A glutamate near the end of a helix stood out in this site, lying beside a patch of leucines and offering both its side chain and its backbone for hydrogen bonds. It belonged to the target, a helix-turn-helix domain-containing protein, and the binder was a nanobody.

Target sequence: MSDKTEALVVSPLLDSREVAAYLKVSESTLSRWRSAGTGPPFLRLGGIARYRLDAMDRWLSELEHDHASEI

Starting nanobody: EVQLVESGGGLVQAGGSLRLSCAASGFISNILLSGWYRQAPGKQRVVVASILLLGRTNYANSVKGRFTISRDNAKNTVYLQMNSLKPEDTAVYYCARAYVGGDEIKKSWGQGTQVTVSS

The two are predicted to dock like this:
Amino acid sequence: MSDKTEALVVSPLLDSREVAAYLKVSESTLSRWRSAGTGPPFLRLGGIARYRLDAMDRWLSELEHDHASEI
Amino acid sequence: EVQLVESGGGLVQAGGSLRLSCAASGFISNILLSGWYRQAPGKQRVVVASILLLGRTNYANSVKGRFTISRDNAKNTVYLQMNSLKPEDTAVYYCARAYVGGDEIKKSWGQGTQVTVSS
């Protein structure tokens, strides 16, 4: 039986605090990742970082396709 | 450091089933992705199935409908149920996990378990 993802992709916007809790990192770490361009993709709305949940899932799924020694 | 231990591989007839397990030693606070990969002789290691932090799953086209990835977060274990096995599924199967450790994203690999499907 194929196990399809049941979750309807709902794309709420998360703030930096929520994403930090989701990934279990500090907000400082998340800020450093934003500056380095190495963390989840984000938008700036009025200067405030916002994250789409679906974009975060896509970013996480790239860990599946990464060649560990190459990236 | 996190170590991964695979089990459940073996020799099976075509059409048969196997269930692979990947248990992590020690405590891992947050697993971003768990995946099963396979490498046939002379070929590149390729992803077979993955499960993301929030439970979304992905499968290689060649295994859709036959393989199912699942996890038990309480036991820190990831499974691959393999049904309707074919000789083409013969490979060494590896589990991998991506997780956050020390403010970095890290990836660990298991040692691999052989799956051999005879006709």

All structures and binding effects here were computed, and would need confirming by experiment. Numbering ran sequentially along each chain, not by an antibody scheme.

That glutamate, target E64, initially hydrogen-bonded to the binder's S50 and framework Y37. Among the binding loops, CDR1 laid L32 and L33 over target L60, L63 and E64, CDR2 reached target Y22, L23 and L60, and CDR3 extended from target L63 to T29, R32 and W33. This nanobody was the first running best.

## Design 1: N58Y + A98S

N58Y + A98S gave a binder predicted to be poorer than the running best. In CDR2, N58 had only grazed target S61 and E64, while A98 in CDR3 had rested on target L63. The variant could not be placed reliably. A hydroxyl beside that leucine may have been unfavorable, and neither edit was kept.

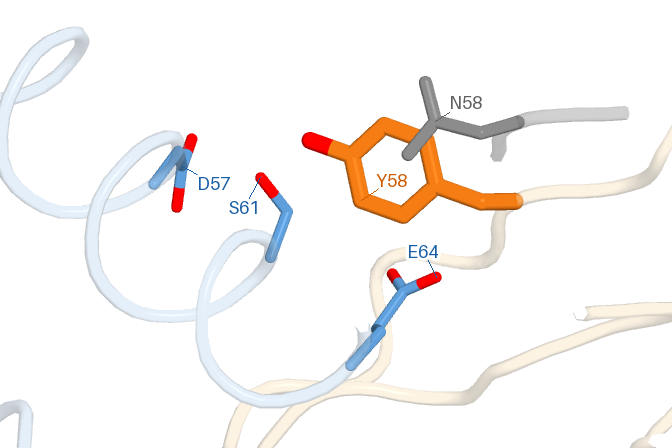
N58Y near target D57, S61 and E64, with the old side chain gray, the new one orange and target residues blue. Dashes in these pictures mark polar contacts in a single prediction; only those that persist from model to model count as bonds in the text.

## Design 2: L54S + D103W

For L54S + D103W, predicted binding went up. In CDR3, W103 gave up aspartate's hydrogen bond to target T29 and salt bridge to R32, but lay against both and kept the backbone bond to W33. In CDR2, S54 only brushed target Y22, where leucine had packed. Elsewhere, binder R45 gained a salt bridge to target D66, and binder L53 reached target K24. The contacts did not reveal which edit helped, and both were carried forward.

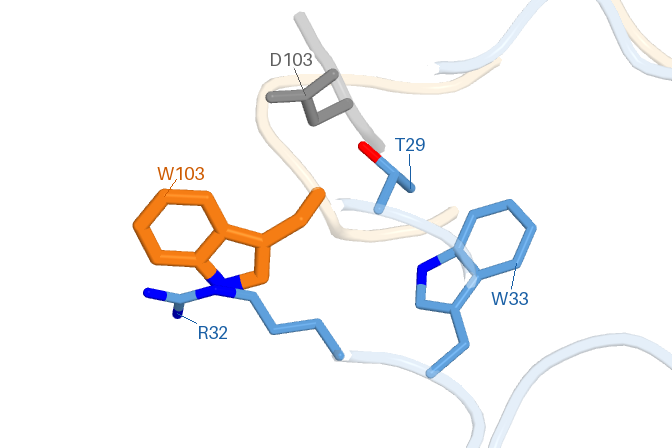
D103W with target T29, R32 and W33.

## Design 3: L53E + I105M

The predicted affinity conferred by L53E + I105M fell far below that of the running best, and no dependable complex emerged. Binder L53 had touched target L23 and K24, and I105 in CDR3 had nestled against target W33, W59 and L63. Burying a charge or loosening that hydrophobic fit could have been responsible. Both edits were dropped.

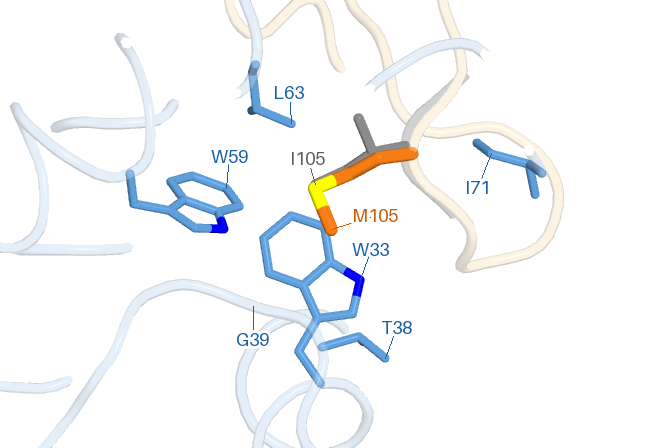
I105M with target residues including W33, W59 and L63.

## Design 4: L33K + W103Y

L33K + W103Y made a poorer binder in the prediction and was discarded. Its position on the target was uncertain. Lysine brought a charge where L33 had covered target L63 and E64, perhaps costing more than pairing with the glutamate could repay. Tyrosine also offered target T29 and R32 a smaller ring.

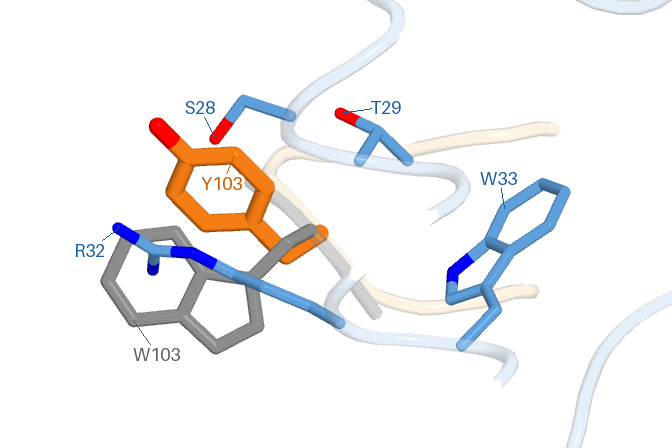
W103Y with target S28, T29, R32 and W33.

## Design 5: S50N + L53W

The call for S50N + L53W was a steep drop in predicted binding, with no trustworthy placement. Binder S50 had hydrogen-bonded to target E64, and binder L53 had fitted against target L23 and K24. Both replacements were larger, so crowding along CDR2 was a plausible cause. The running best stood.

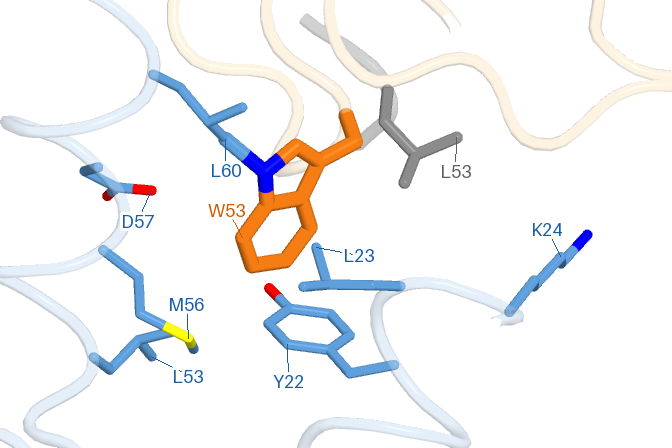
Binder edit L53W with target residues including Y22, L23, K24 and L60.

## Design 6: L53I + W103D

The computed affinity conferred by L53I + W103D exceeded that of the running best. Binder I53 held leucine's contacts with target L23 and K24, and binder L32 now reached L23 too. The restored D103 recovered its hydrogen bond to target T29 and its salt bridge to R32. Both edits were kept, leaving only L53I + L54S changed from the start, so the progress so far did not require tryptophan.

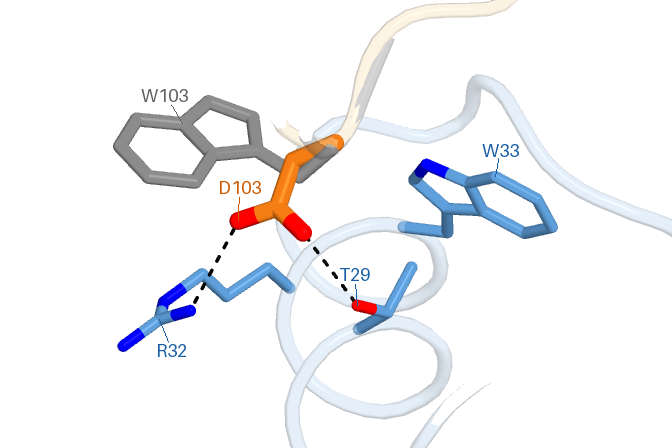
W103D with target T29, R32 and W33.

## Design 7: S50D + D103G

S50D + D103G was predicted to bind far more poorly than the running best and was set aside. Without a credible complex, the old contacts offered the only clues. Aspartate at binder position 50 would probably repel target E64, while glycine removed the carboxylate that had engaged target T29 and R32.

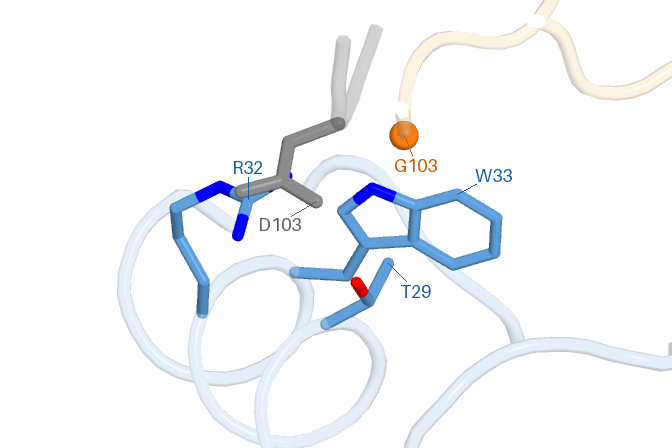
D103G with target T29, R32 and W33.

## Design 8: N30D + D103K

With N30D + D103K, expected binding went sharply down, and the arrangement was unresolved. In CDR1, N30 had hydrogen-bonded to the backbone of target K24, and aspartate lacked its amide donor. Lysine put a positive charge where D103 had paired with target R32, suggesting repulsion. Neither edit was retained.

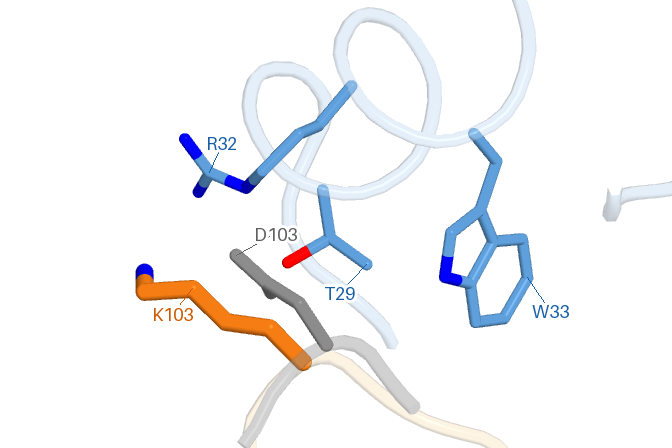
D103K with target T29, R32 and W33.

## Design 9: L52R + S54L

The modelled affinity of L52R + S54L trailed that of the running best. Binder R52 kept leucine's contact with target L60 and added a salt bridge to D57, with hydrogen bonds to that residue's backbone and to S61. Binder L54 met target Y22, as serine had. However, binder Y37 and A98 lost their packing against target E64 and L63, respectively. The new polar bonds may not have repaid that loss and the cost of stripping water from arginine. The pair was dropped.

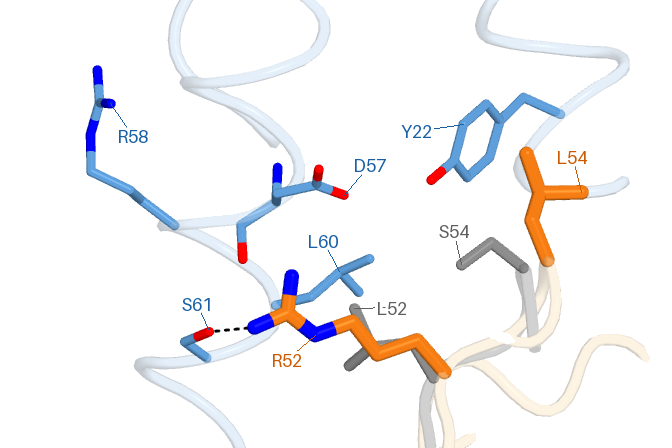
L52R + S54L with target Y22, D57, R58, L60 and S61.

## Design 10: N30S + R56I

N30S + R56I yielded a far better predicted binder and became the running best. The shorter S30 still lay against target K24, but its hydrogen bond went to the backbone of L23 instead of K24. In CDR2, I56 traded arginine's salt bridge with target D57 for simple packing, and binder I53 gained contact with target L60. Closer seating on the hydrophobic patch could explain the gain, though neither edit was tested alone.

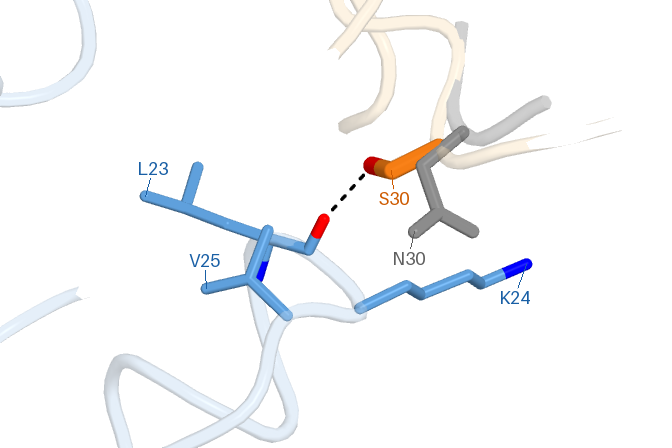
N30S with target L23, K24 and V25.

## Design 11: L32M + I53Y

For L32M + I53Y, predicted binding fell a long way. Binder M32 kept leucine's contacts with target L23, W59, L60 and L63 and added W33. Binder Y53 stayed on target K24 and reached Y22, but left L23 and L60. Losing that aliphatic fit may have outweighed the additions, and both edits were discarded.

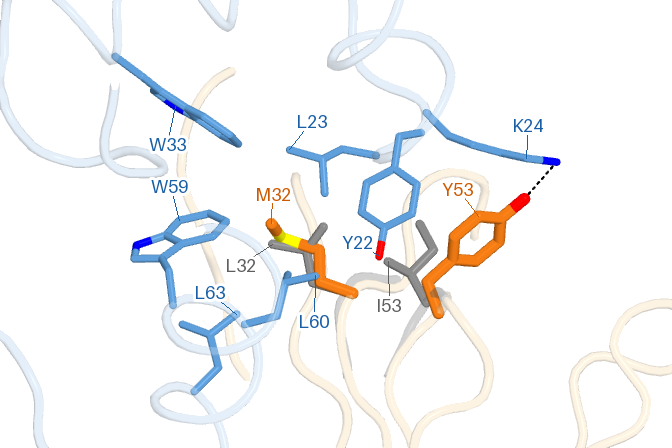
L32M + I53Y with target Y22, L23, K24, W33, W59, L60 and L63.

## Design 12: L52D + S54D

The affinity expected from L52D + S54D lagged far behind the running best, which stayed in place. No clear binding geometry was found. Binder L52 and S54 had leaned on target L60 and Y22, respectively. Carboxylates there would probably be costly to bury, especially with the target's acidic D57 nearby.

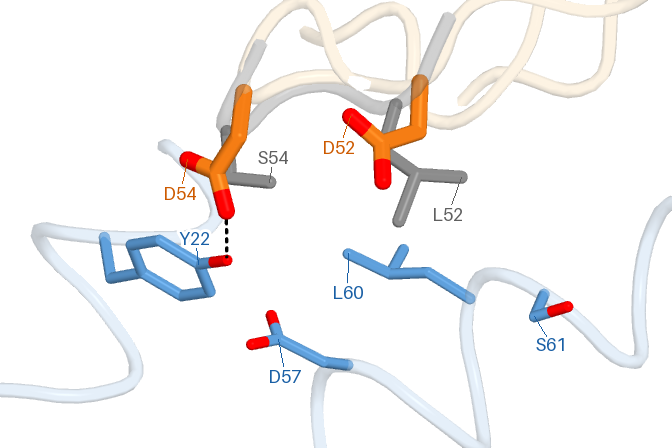
L52D + S54D with target Y22, D57, L60 and S61.

## Design 13: S30N + L52R

S30N + L52R was computed to be a much poorer binder and was not kept. Binder N30 bonded to the backbone of target K24 again, without serine's packing. R52 again formed a salt bridge to target D57, but binder V47, I53 and I56 lost their respective contacts with target E64, L60 and D57. As in design 9, the new charge pair came with lost packing elsewhere.

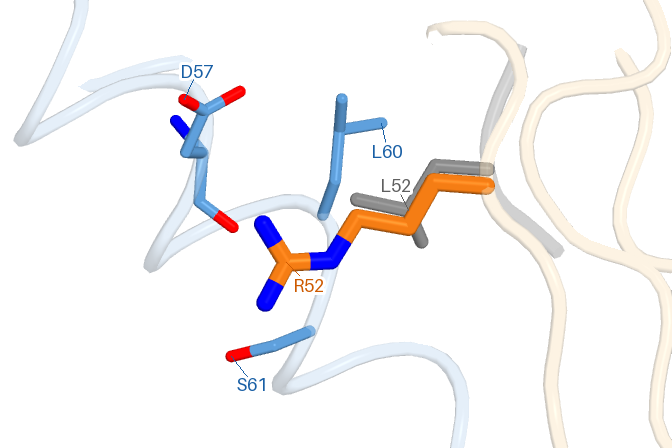
L52R with target D57, L60 and S61.

## Design 14: V100W + E104W

The call for V100W + E104W was a large fall in predicted binding. In CDR3, V100 had sat against target V25 and W33, whereas E104 had no consistent partner. Tryptophan may have been too bulky for valine's space, although the modelled complex was too uncertain to tell. Both edits were dropped.

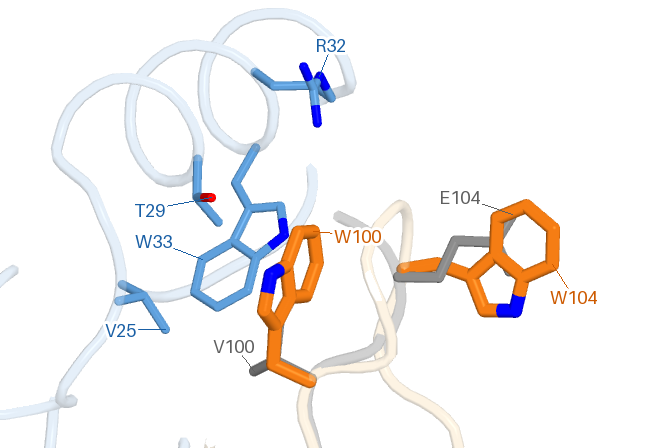
V100W + E104W with target V25, T29, R32 and W33.

## Design 15: L32H + K107L

The predicted affinity of L32H + K107L trailed the running best by a wide margin, and the variant found no reliable seat. Polar histidine replaced a leucine surrounded by target L23, W59, L60 and L63. In CDR3, leucine could not reproduce the lysine side chain's hydrogen bond to the backbone of target L63. Either change could have hurt, and neither was kept.

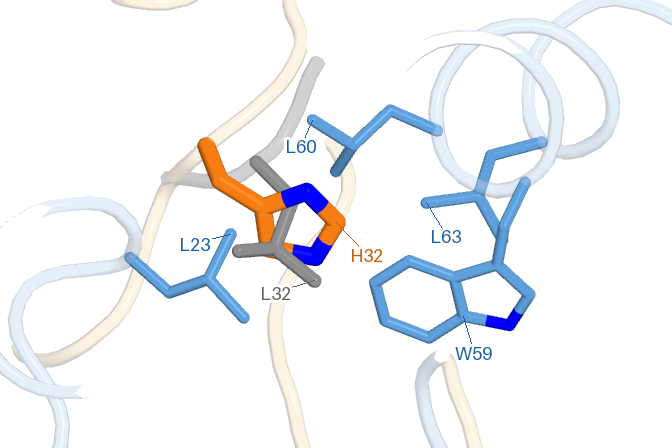
L32H, overlaid on the earlier design's placement, with target L23, W59, L60 and L63.

## Design 16: L52I + A98V

L52I + A98V gave a binder predicted to be better than the running best, and both edits were adopted. Binder I52 touched target D57 as well as L60, and V98 presented more hydrocarbon than alanine to target L63. Binder L33 gained contact with target S61, and binder Y37 settled against target E64 again. These modest changes in shape plausibly filled the interface more snugly.

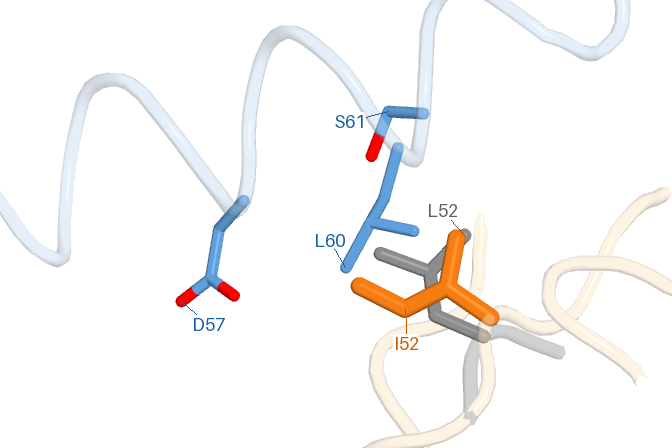
L52I with target D57, L60 and S61.

## Design 17: I53L + V100L

With I53L + V100L, computed binding went down. Binder L53 held on to target L23 but lost isoleucine's contacts with K24 and L60, while binder L100 met target V25 and W33 as valine had. This suggested that the position of the branch in side chain 53 mattered, though the edits were not separated. The running best was unchanged.

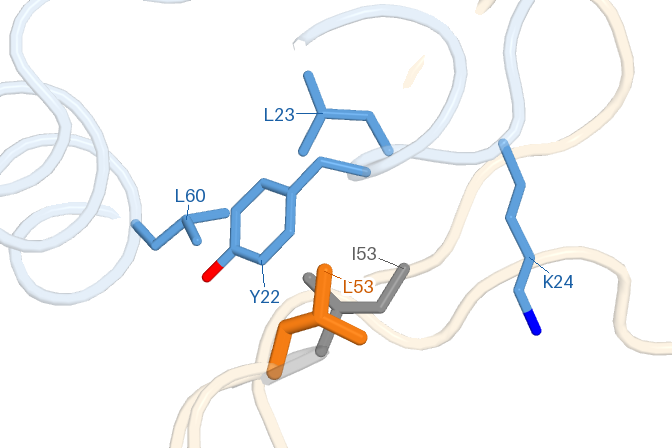
I53L with target Y22, L23, K24 and L60.

## Design 18: S50H + S54M

The modelled affinity conferred by S50H + S54M fell far short of the running best. Binder H50 still hydrogen-bonded to target E64 and also touched S61. Binder M54 lay against target Y22 and L60 but lost serine's hydrogen bond to Y22. In the framework, Y37 lost its bond to the backbone of target E64, and R45 and W109 both let go of target D66. The extra bulk may have shifted the nanobody, and the pair was rejected.

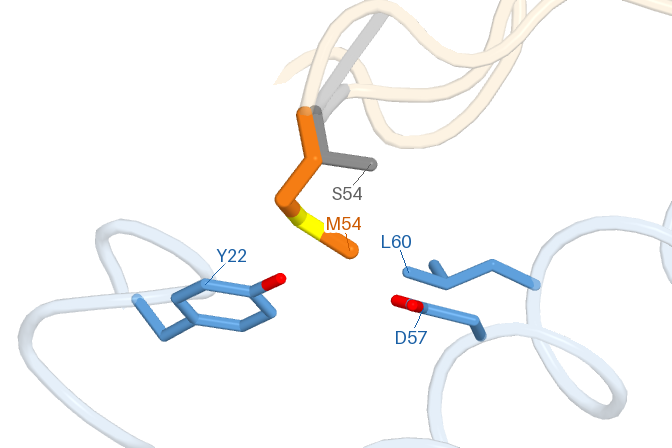
S54M with target Y22, D57 and L60.

## What the target favored

The overall best was design 16, carrying N30S + L52I + L53I + L54S + R56I + A98V. It was predicted to bind far better than the start, with a confidently modelled interface.

Final nanobody: EVQLVESGGGLVQAGGSLRLSCAASGFISSILLSGWYRQAPGKQRVVVASIIISGITNYANSVKGRFTISRDNAKNTVYLQMNSLKPEDTAVYYCARVYVGGDEIKKSWGQGTQVTVSS

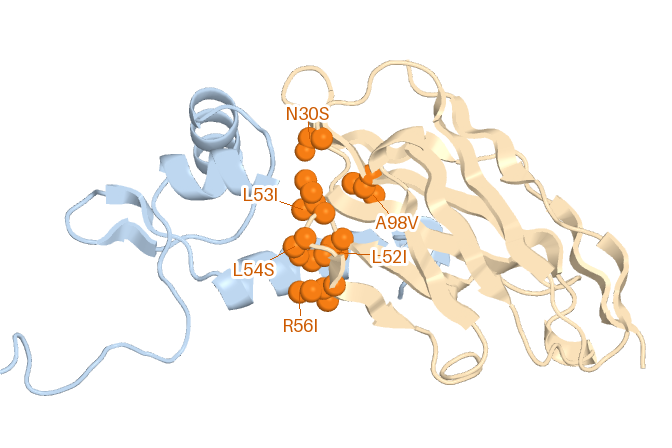
The final complex, with the target pale blue, the binder pale orange and side chains that differed from the start as orange spheres.

Because edits came in pairs, preferences at single positions remained inferences. The predictions favored an aliphatic core, with binder L32, L33, I52, I53 and V98 covering target L23, L60 and L63, and binder V100 and I105 against target W33. Binder I56 lay alongside, on target D57.

Around that core, they favored small polar side chains: binder S30 at the backbone of target L23, S50 at target E64 and S54 at target Y22. Binder D103 suited target T29 and R32, although tryptophan was tolerated there, and framework Y37, V47, R45 and W109 held target E64 and D66.

The predictions argued against charged or polar replacements in the core, larger residues at binder positions 50 and 54, and aromatic rings at 53 and 100. Above all, they favored a close fit over an added salt bridge to target D57.